# Mutating a minibinder against a DinB-like protein

The target is a DinB-like domain-containing protein from Flavobacteriales.

Target sequence: MDIFRLIQDIKRHLKLSFDEVDRWFDKDKETLNFQPSNGGWTIQQILEHIYLTNFYLLILIEKGSKKAIRNYQNLDLNIEIKNYSFDQKKFEKVGEYGAFEWIRPEHMEPKGELNLNEIRSLISQQYDQCLDYLDLMKNGEGLLCKTTMTVNELGKINVYEYIYFLSLHAQRHVTQMKNNELETIKNLKK

Starting binder: MTEEEKKVEKYVEKFVKEYGEFKKKGSAAYYEFQRQIIRFAAGLSDDGIDKFFTLLDKRIKELQ

All structures here are predicted, and each mutation's effect comes from comparing computed interfaces rather than from measurement.

## Ala42→Gly, Leu44→Lys, Asp57→Pro and Gln64→Val

Problem: The starting binder is our reference. What happens when its helices take Ala42→Gly and Asp57→Pro, and its loops Leu44→Lys and Gln64→Val?

Solution: The modelled interaction gets weaker, so the reference stays. Gly42 only grazes the target's Glu62 and Lys63, where alanine packed, while Lys44 keeps the backbone hydrogen bond to Lys63. Pro57 gives up a salt bridge to target Lys111, and Val64 loses touch with target Glu113. Glycine and proline may also destabilize the helices, but no single cause is isolated.

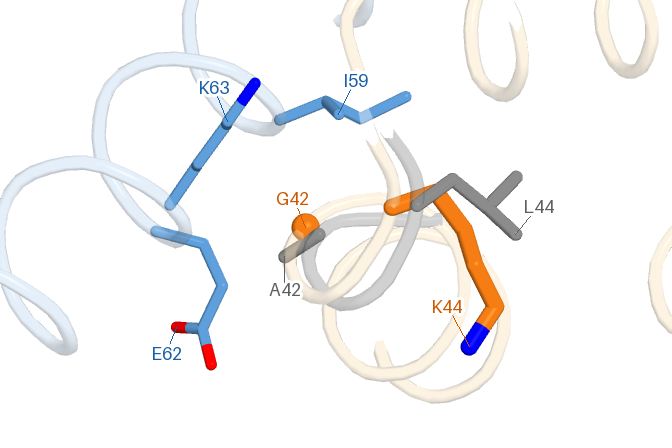
Ala42→Gly and Leu44→Lys near target Ile59, Glu62 and Lys63, with old side chains gray, new ones orange and target residues blue. Each close-up shows one of several predicted models, with close polar atoms joined by dashes; the text follows the consensus of the predictions, so the two can differ.

## Asp57→Arg

Problem: What does reversing a charge in binder helix 3, with Asp57→Arg, do?

Solution: The modelled interaction becomes much stronger, and this variant is the new reference. Aspartate paired with the target's Lys111. Arginine instead forms a salt bridge with target Glu113, packs against Leu52 and hydrogen-bonds to the backbone of His107 and Glu109. Its long reach and multiple hydrogen-bond donors probably suit this cluster of acceptors.

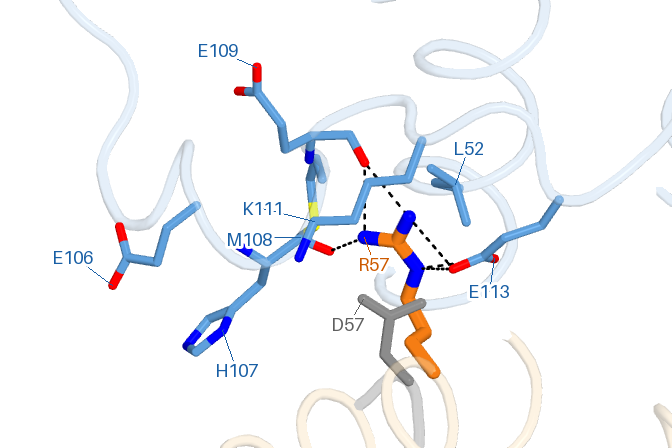
Asp57→Arg with target Leu52, His107, Glu109, Lys111 and Glu113.

## Arg39→Asn and Leu44→Met

Problem: How does the binder fare with Arg39→Asn in helix 2 and Leu44→Met in the following loop?

Solution: The modelled interaction is about the same, and neither mutation is kept. Arg39 hardly reached the target's Glu62, whereas Asn39 hydrogen-bonds to target Lys66, without evident benefit. Position 44 bonds to target Lys63 through its backbone, which methionine supplies as well as leucine.

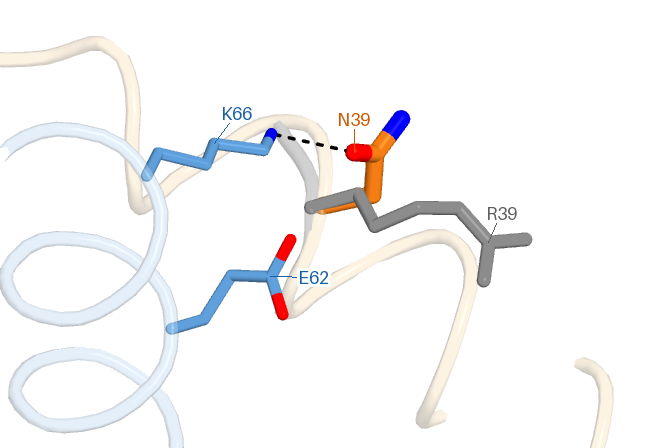
Arg39→Asn near target Glu62 and Lys66.

## Ser27→Thr and Phe53→Leu

Problem: What follows from Ser27→Thr in binder helix 2 together with Phe53→Leu in helix 3?

Solution: This pair strengthens the modelled interaction and enters the reference. Leu53 retains phenylalanine's contacts with the target's Phe55, Tyr56 and His107, and trades Leu52 for Ile59. Thr27 drops serine's backbone hydrogen bond to target Gln125, while binder Arg57 gains a salt bridge to target Glu48. Leucine may fit the hydrophobic patch more comfortably, though the credit cannot be divided.

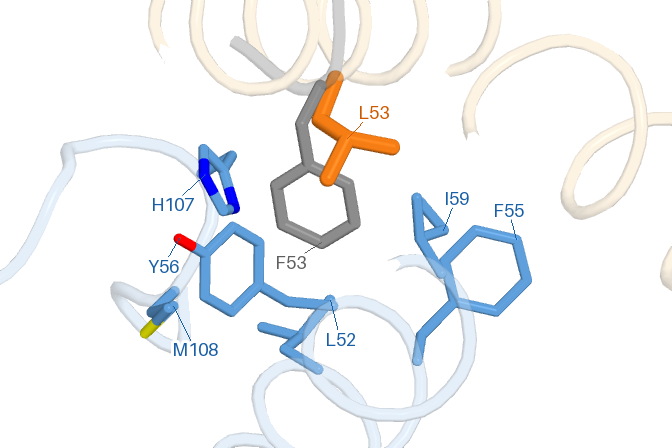
Phe53→Leu among target Leu52, Phe55, Tyr56, Ile59 and His107.

## Tyr31→Phe, Leu53→Pro, Arg57→Lys and Lys61→Arg

Problem: Suppose binder helix 2 takes Tyr31→Phe, and helix 3 takes Leu53→Pro, Arg57→Lys and Lys61→Arg. What changes?

Solution: The modelled interaction weakens, and we keep the reference. Pro53 loses the target's Tyr56 and Ile59 and may distort its helix. Lys57 keeps the salt bridge to target Glu113 but loses the one to Glu48, along with the hydrogen bond to Glu109's backbone. Phe31 shifts from target Leu122 to Ser121, and Arg61 pairs with Glu113. The losses at 53 and 57 are plausible causes.

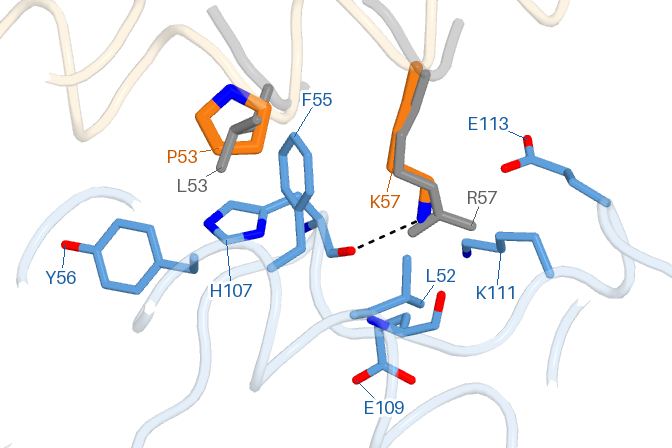
Arg57→Lys and Leu53→Pro with target Phe55, Tyr56, His107, Glu109 and Glu113.

## Tyr31→Ser, Ile38→Leu, Arg39→Ser and Lys61→Phe

Problem: What comes of Tyr31→Ser, Ile38→Leu and Arg39→Ser in binder helix 2, plus Lys61→Phe in helix 3?

Solution: A much weaker modelled interaction results, and the variant is dropped. Ser31 replaces tyrosine's packing on the target's Leu122 and Gln125 with a hydrogen bond to Gln125. Leu38 keeps isoleucine's partners, Ser39 has no lasting contact, and Phe61 moves from target Glu113 to Lys111. Binder Arg35 also loses target Gln129 and Asp132. Thinner packing along helix 2 may contribute, but the contacts do not clearly explain so large a drop.

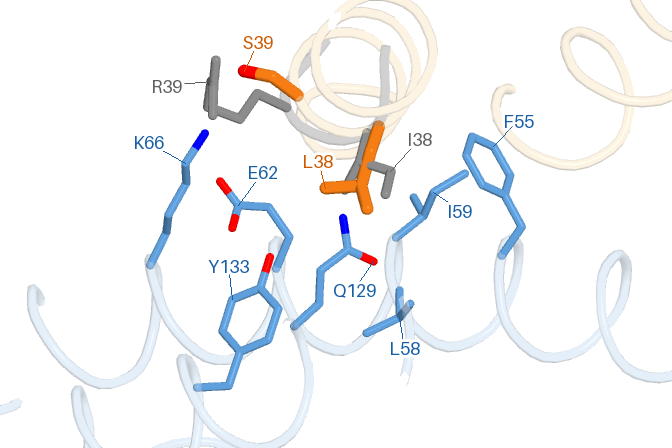
Ile38→Leu and Arg39→Ser near target Phe55, Leu58, Ile59, Glu62 and Lys66.

## Asp50→Val

Problem: Does Asp50→Val, which removes a charge from binder helix 3, matter?

Solution: The modelled interaction hardly changes, so aspartate stays. It packs against the target's Pro105 and His107 and hydrogen-bonds to His107, whereas valine only brushes Tyr56 and His107. Those aspartate contacts appear dispensable.

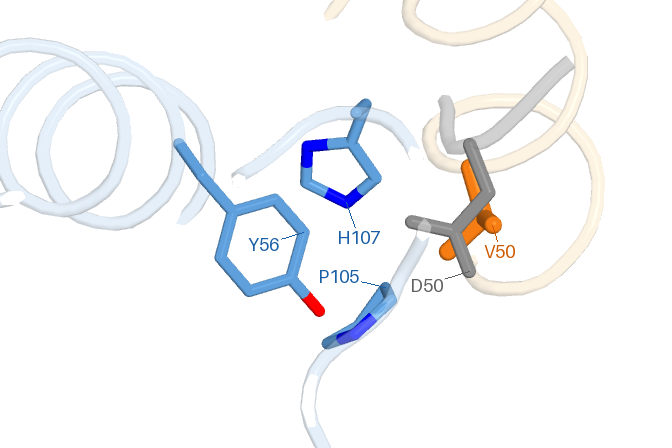
Asp50→Val beside target Tyr56, Pro105 and His107.

## Leu53→Glu

Problem: What if Leu53→Glu adds a charge to binder helix 3?

Solution: The modelled interaction gets weaker, and leucine remains. Glu53 still lies against the target's Phe55, Ile59 and His107 but loses Tyr56, and binder Arg57 loses its bridge to target Glu48. A carboxylate is costly to strip of water, which probably makes it a poor match for this largely nonpolar patch.

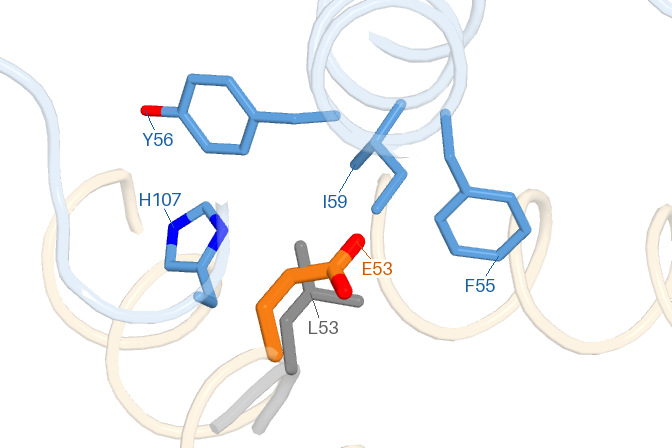
Leu53→Glu among target Phe55, Tyr56, Ile59 and His107.

## Val16→Gly, Tyr30→Leu, Gln34→Asn and Ser45→Thr

Problem: Consider Val16→Gly in binder helix 1, Tyr30→Leu and Gln34→Asn in helix 2, and Ser45→Thr in the loop. What is their joint effect?

Solution: The modelled interaction gets stronger, and all four join the reference. Leu30 only skims the target's Leu122, where tyrosine packed. Asn34 also lets go of Leu122 but keeps the hydrogen bond to target Tyr51 and the packing on Phe55. Positions 16 and 45 have little or no contact before or after.

The gains lie elsewhere: binder Lys23 packs on target Leu114, and binder Thr27 meets target Glu118 and hydrogen-bonds to Ser121. Smaller side chains at 30 and 34 may let this end settle closer, though neither is tested alone.

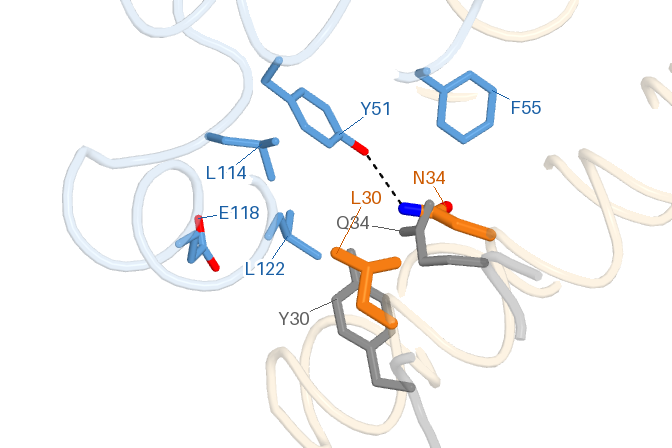
Gln34→Asn and Tyr30→Leu with target Tyr51, Phe55, Leu114, Glu118 and Leu122.

## Asp50→Tyr

Problem: How does an aromatic ring, introduced by Asp50→Tyr, perform in binder helix 3?

Solution: The modelled interaction holds level, and the reference stands. Tyrosine packs on the target's Pro105 and His107 as aspartate did, but lacks the hydrogen bond to His107. Again, that bond seems to count for little.

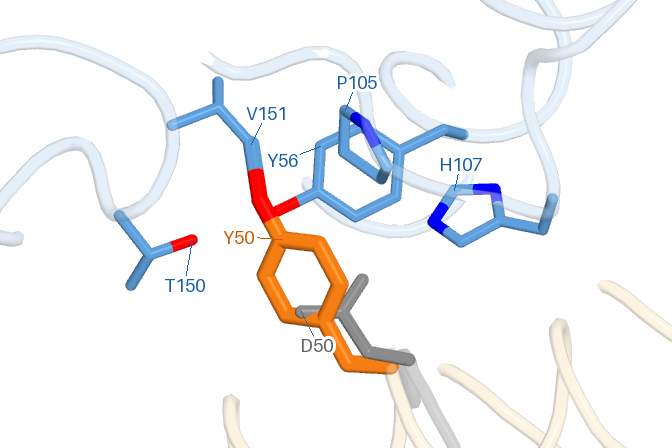
Asp50→Tyr beside target Tyr56, Pro105 and His107.

## Tyr31→His

Problem: What does a smaller ring, from Tyr31→His, do in binder helix 2?

Solution: It leaves the modelled interaction essentially unchanged and is not adopted. Tyrosine packs on the target's Gln125 and Gln129, hydrogen-bonding to the backbone of the first and to the second. Histidine packs on both and bonds to Gln125, apparently an adequate substitute on this polar surface.

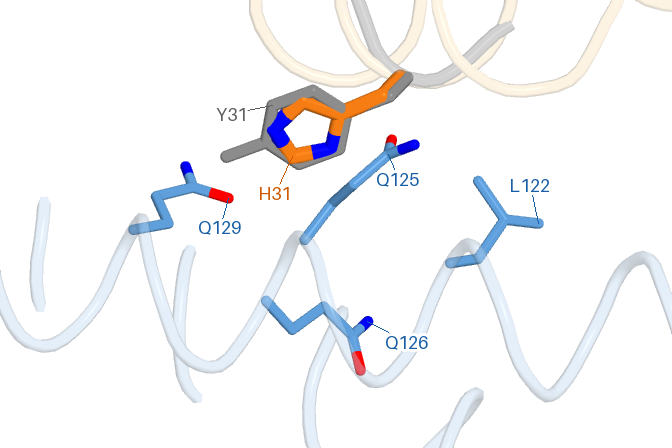
Tyr31→His near target Gln125 and Gln129.

## Tyr31→Arg

Problem: And if Tyr31→Arg replaces the binder's ring with a long, charged chain?

Solution: No real change appears in the modelled interaction, so tyrosine stays. Arg31 leaves the target's Gln129, keeps Gln125 and hydrogen-bonds to Ser121. Binder Thr27 loses its own bond to Ser121, so gains and losses may cancel.

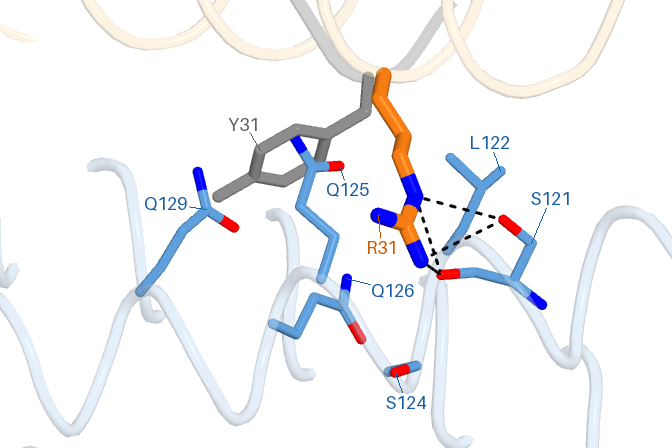
Tyr31→Arg near target Ser121, Gln125 and Gln129.

## Thr27→Leu and Arg39→Thr

Problem: How do Thr27→Leu and Arg39→Thr, both in binder helix 2, compare with the reference?

Solution: The modelled interaction is comparable, and neither is carried forward. Leu27 still packs on the target's Glu118 and Ser121 but loses Leu122 and, lacking a hydroxyl, the hydrogen bond to Ser121. Thr39, like arginine, scarcely reaches target Glu62 and Lys66. Neither position seems to need its particular polar group.

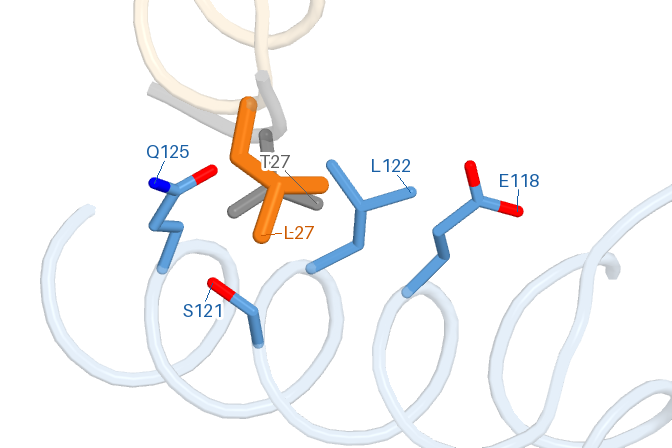
Thr27→Leu beside target Glu118, Ser121 and Leu122.

## Tyr31→Lys

Problem: What does Tyr31→Lys bring to binder helix 2?

Solution: The modelled interaction stays about where it was, as does the reference. Like arginine, lysine gives up the target's Gln129, lies along Gln125 and hydrogen-bonds to Ser121, while binder Thr27 loses that partner. A flexible chain can apparently cover Gln125 as usefully as a ring.

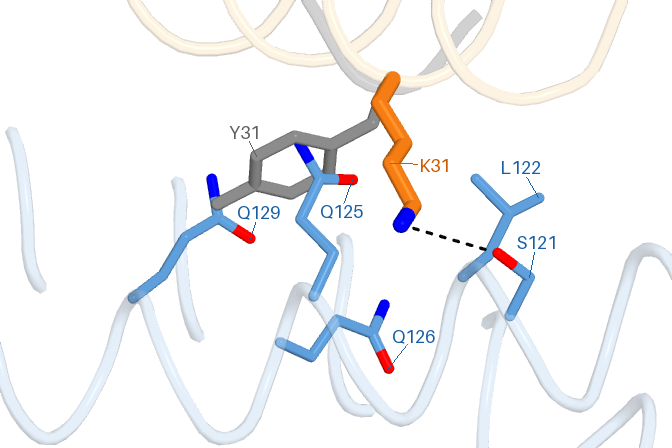
Tyr31→Lys near target Ser121, Gln125 and Gln129.

## Tyr31→Trp and Asp50→Trp

Problem: What happens when both binder helices 2 and 3 gain bulk, through Tyr31→Trp and Asp50→Trp?

Solution: The modelled interaction is neither stronger nor weaker to any clear degree, and both are set aside. Trp31 spreads over the target's Leu122, Gln125, Gln126 and Gln129 but loses tyrosine's hydrogen bonds. Trp50 keeps target Pro105 and exchanges His107 for packing and a hydrogen bond with Tyr56. Both sites seem roomy, with little reward for filling them.

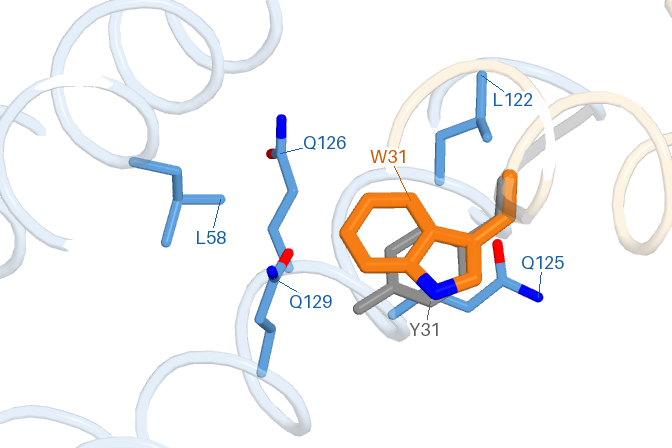
Tyr31→Trp against target Leu122, Gln125, Gln126 and Gln129.

## Ala41→Arg

Problem: What is the effect of Ala41→Arg, late in binder helix 2?

Solution: The modelled interaction becomes far weaker, and alanine is retained. Ala41 packs against the target's Ile59. With arginine the binder adopts a different pose, in which Arg41 forms a salt bridge with target Glu118. Most likely the original tight, nonpolar spot cannot hold a long, charged side chain, and the new bridge does not compensate.

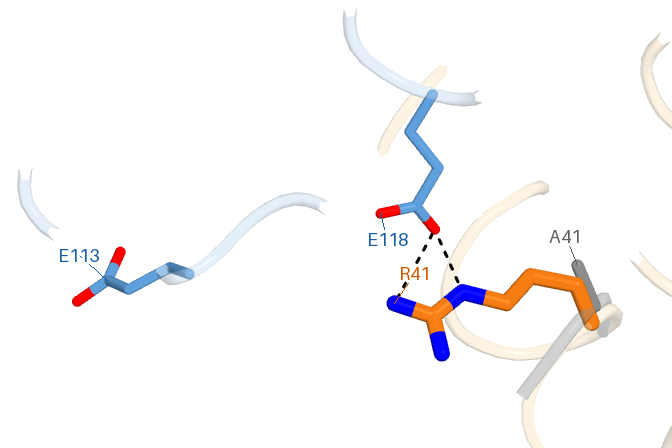
Ala41→Arg with target Glu113 and Glu118, the old binder laid onto the new pose.

## Asp50→Leu

Problem: How does binder helix 3 respond to Asp50→Leu?

Solution: The modelled interaction shows no appreciable shift, so the reference is unchanged. Leucine packs on the target's Tyr56 in place of Pro105 and His107. As with valine, tyrosine and tryptophan, the choice of partner here seems to matter little.

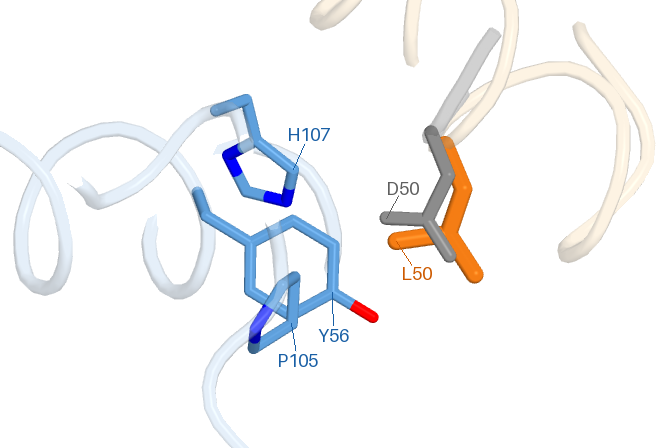
Asp50→Leu beside target Tyr56, Pro105 and His107.

## Tyr19→His, Ile38→Ala, Leu53→Val and Arg57→Glu

Problem: What results from Tyr19→His in binder helix 1, Ile38→Ala in helix 2, and Leu53→Val and Arg57→Glu in helix 3?

Solution: Together they weaken the modelled interaction, and none is kept. His19 loses a faint contact with the target's Leu114. Ala38 retains target Ile59 but loses Phe55, Leu58 and Glu62, while Val53 loses Tyr56 and Ile59. Glu57 forfeits arginine's hydrogen bonds and salt bridge and puts a like charge near target Glu113. Lost packing and repulsion probably both contribute.

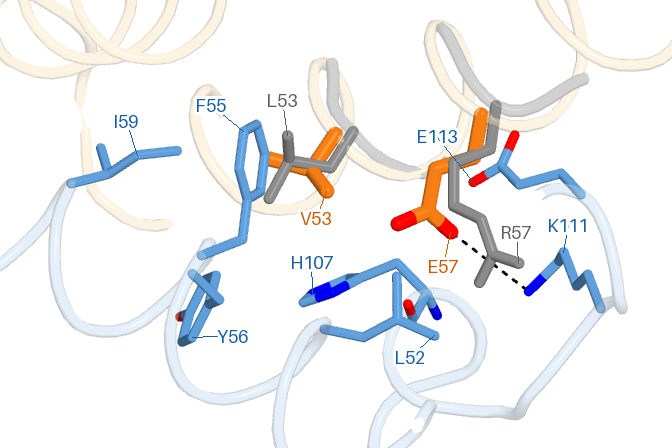
Arg57→Glu and Leu53→Val with target Phe55, Tyr56, Ile59, His107 and Glu113.

## What this target wants from a binder

The best design carries Val16→Gly, Ser27→Thr, Tyr30→Leu, Gln34→Asn, Ser45→Thr, Phe53→Leu and Asp57→Arg. Its interface is confidently predicted, and its modelled interaction is much stronger than the starting binder's.

Final binder: MTEEEKKVEKYVEKFGKEYGEFKKKGTAALYEFNRQIIRFAAGLTDDGIDKFLTLLRKRIKELQ

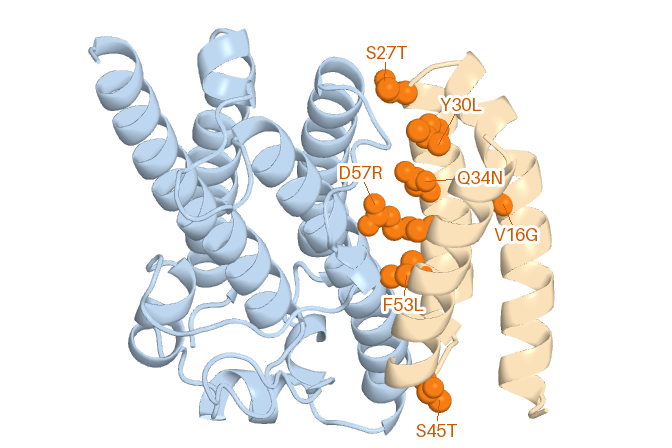
The final complex, with the target pale blue, the binder pale orange and side chains that differ from the start as orange spheres.

The predictions favor a hydrophobic center, with binder Ile37, Ile38, Ala41, Ile49 and Leu53 covering the target's Phe55, Tyr56, Leu58 and Ile59. Position 41 appears to need a small side chain, and 53 a nonpolar one long enough to reach Tyr56. At binder position 57 they favor arginine, which bonds to the target's backbone at His107 and Glu109 and pairs with Glu113; this is the clearest single gain.

Around that center, binder Asn34 hydrogen-bonds to target Tyr51, binder Ala42, Leu44 and Asp46 meet target Lys63, and binder Lys23 and Thr27 meet target Glu118. Binder position 31 accepts varied large side chains, while 39 and 50 also appear tolerant.

The predictions argue against arginine at 41 and an acid at 53 or 57. Less firmly, since these came with other mutations, they disfavor proline in helix 3 and cutting back the side chains at 31, 38 or 42 to serine, alanine or glycine, respectively.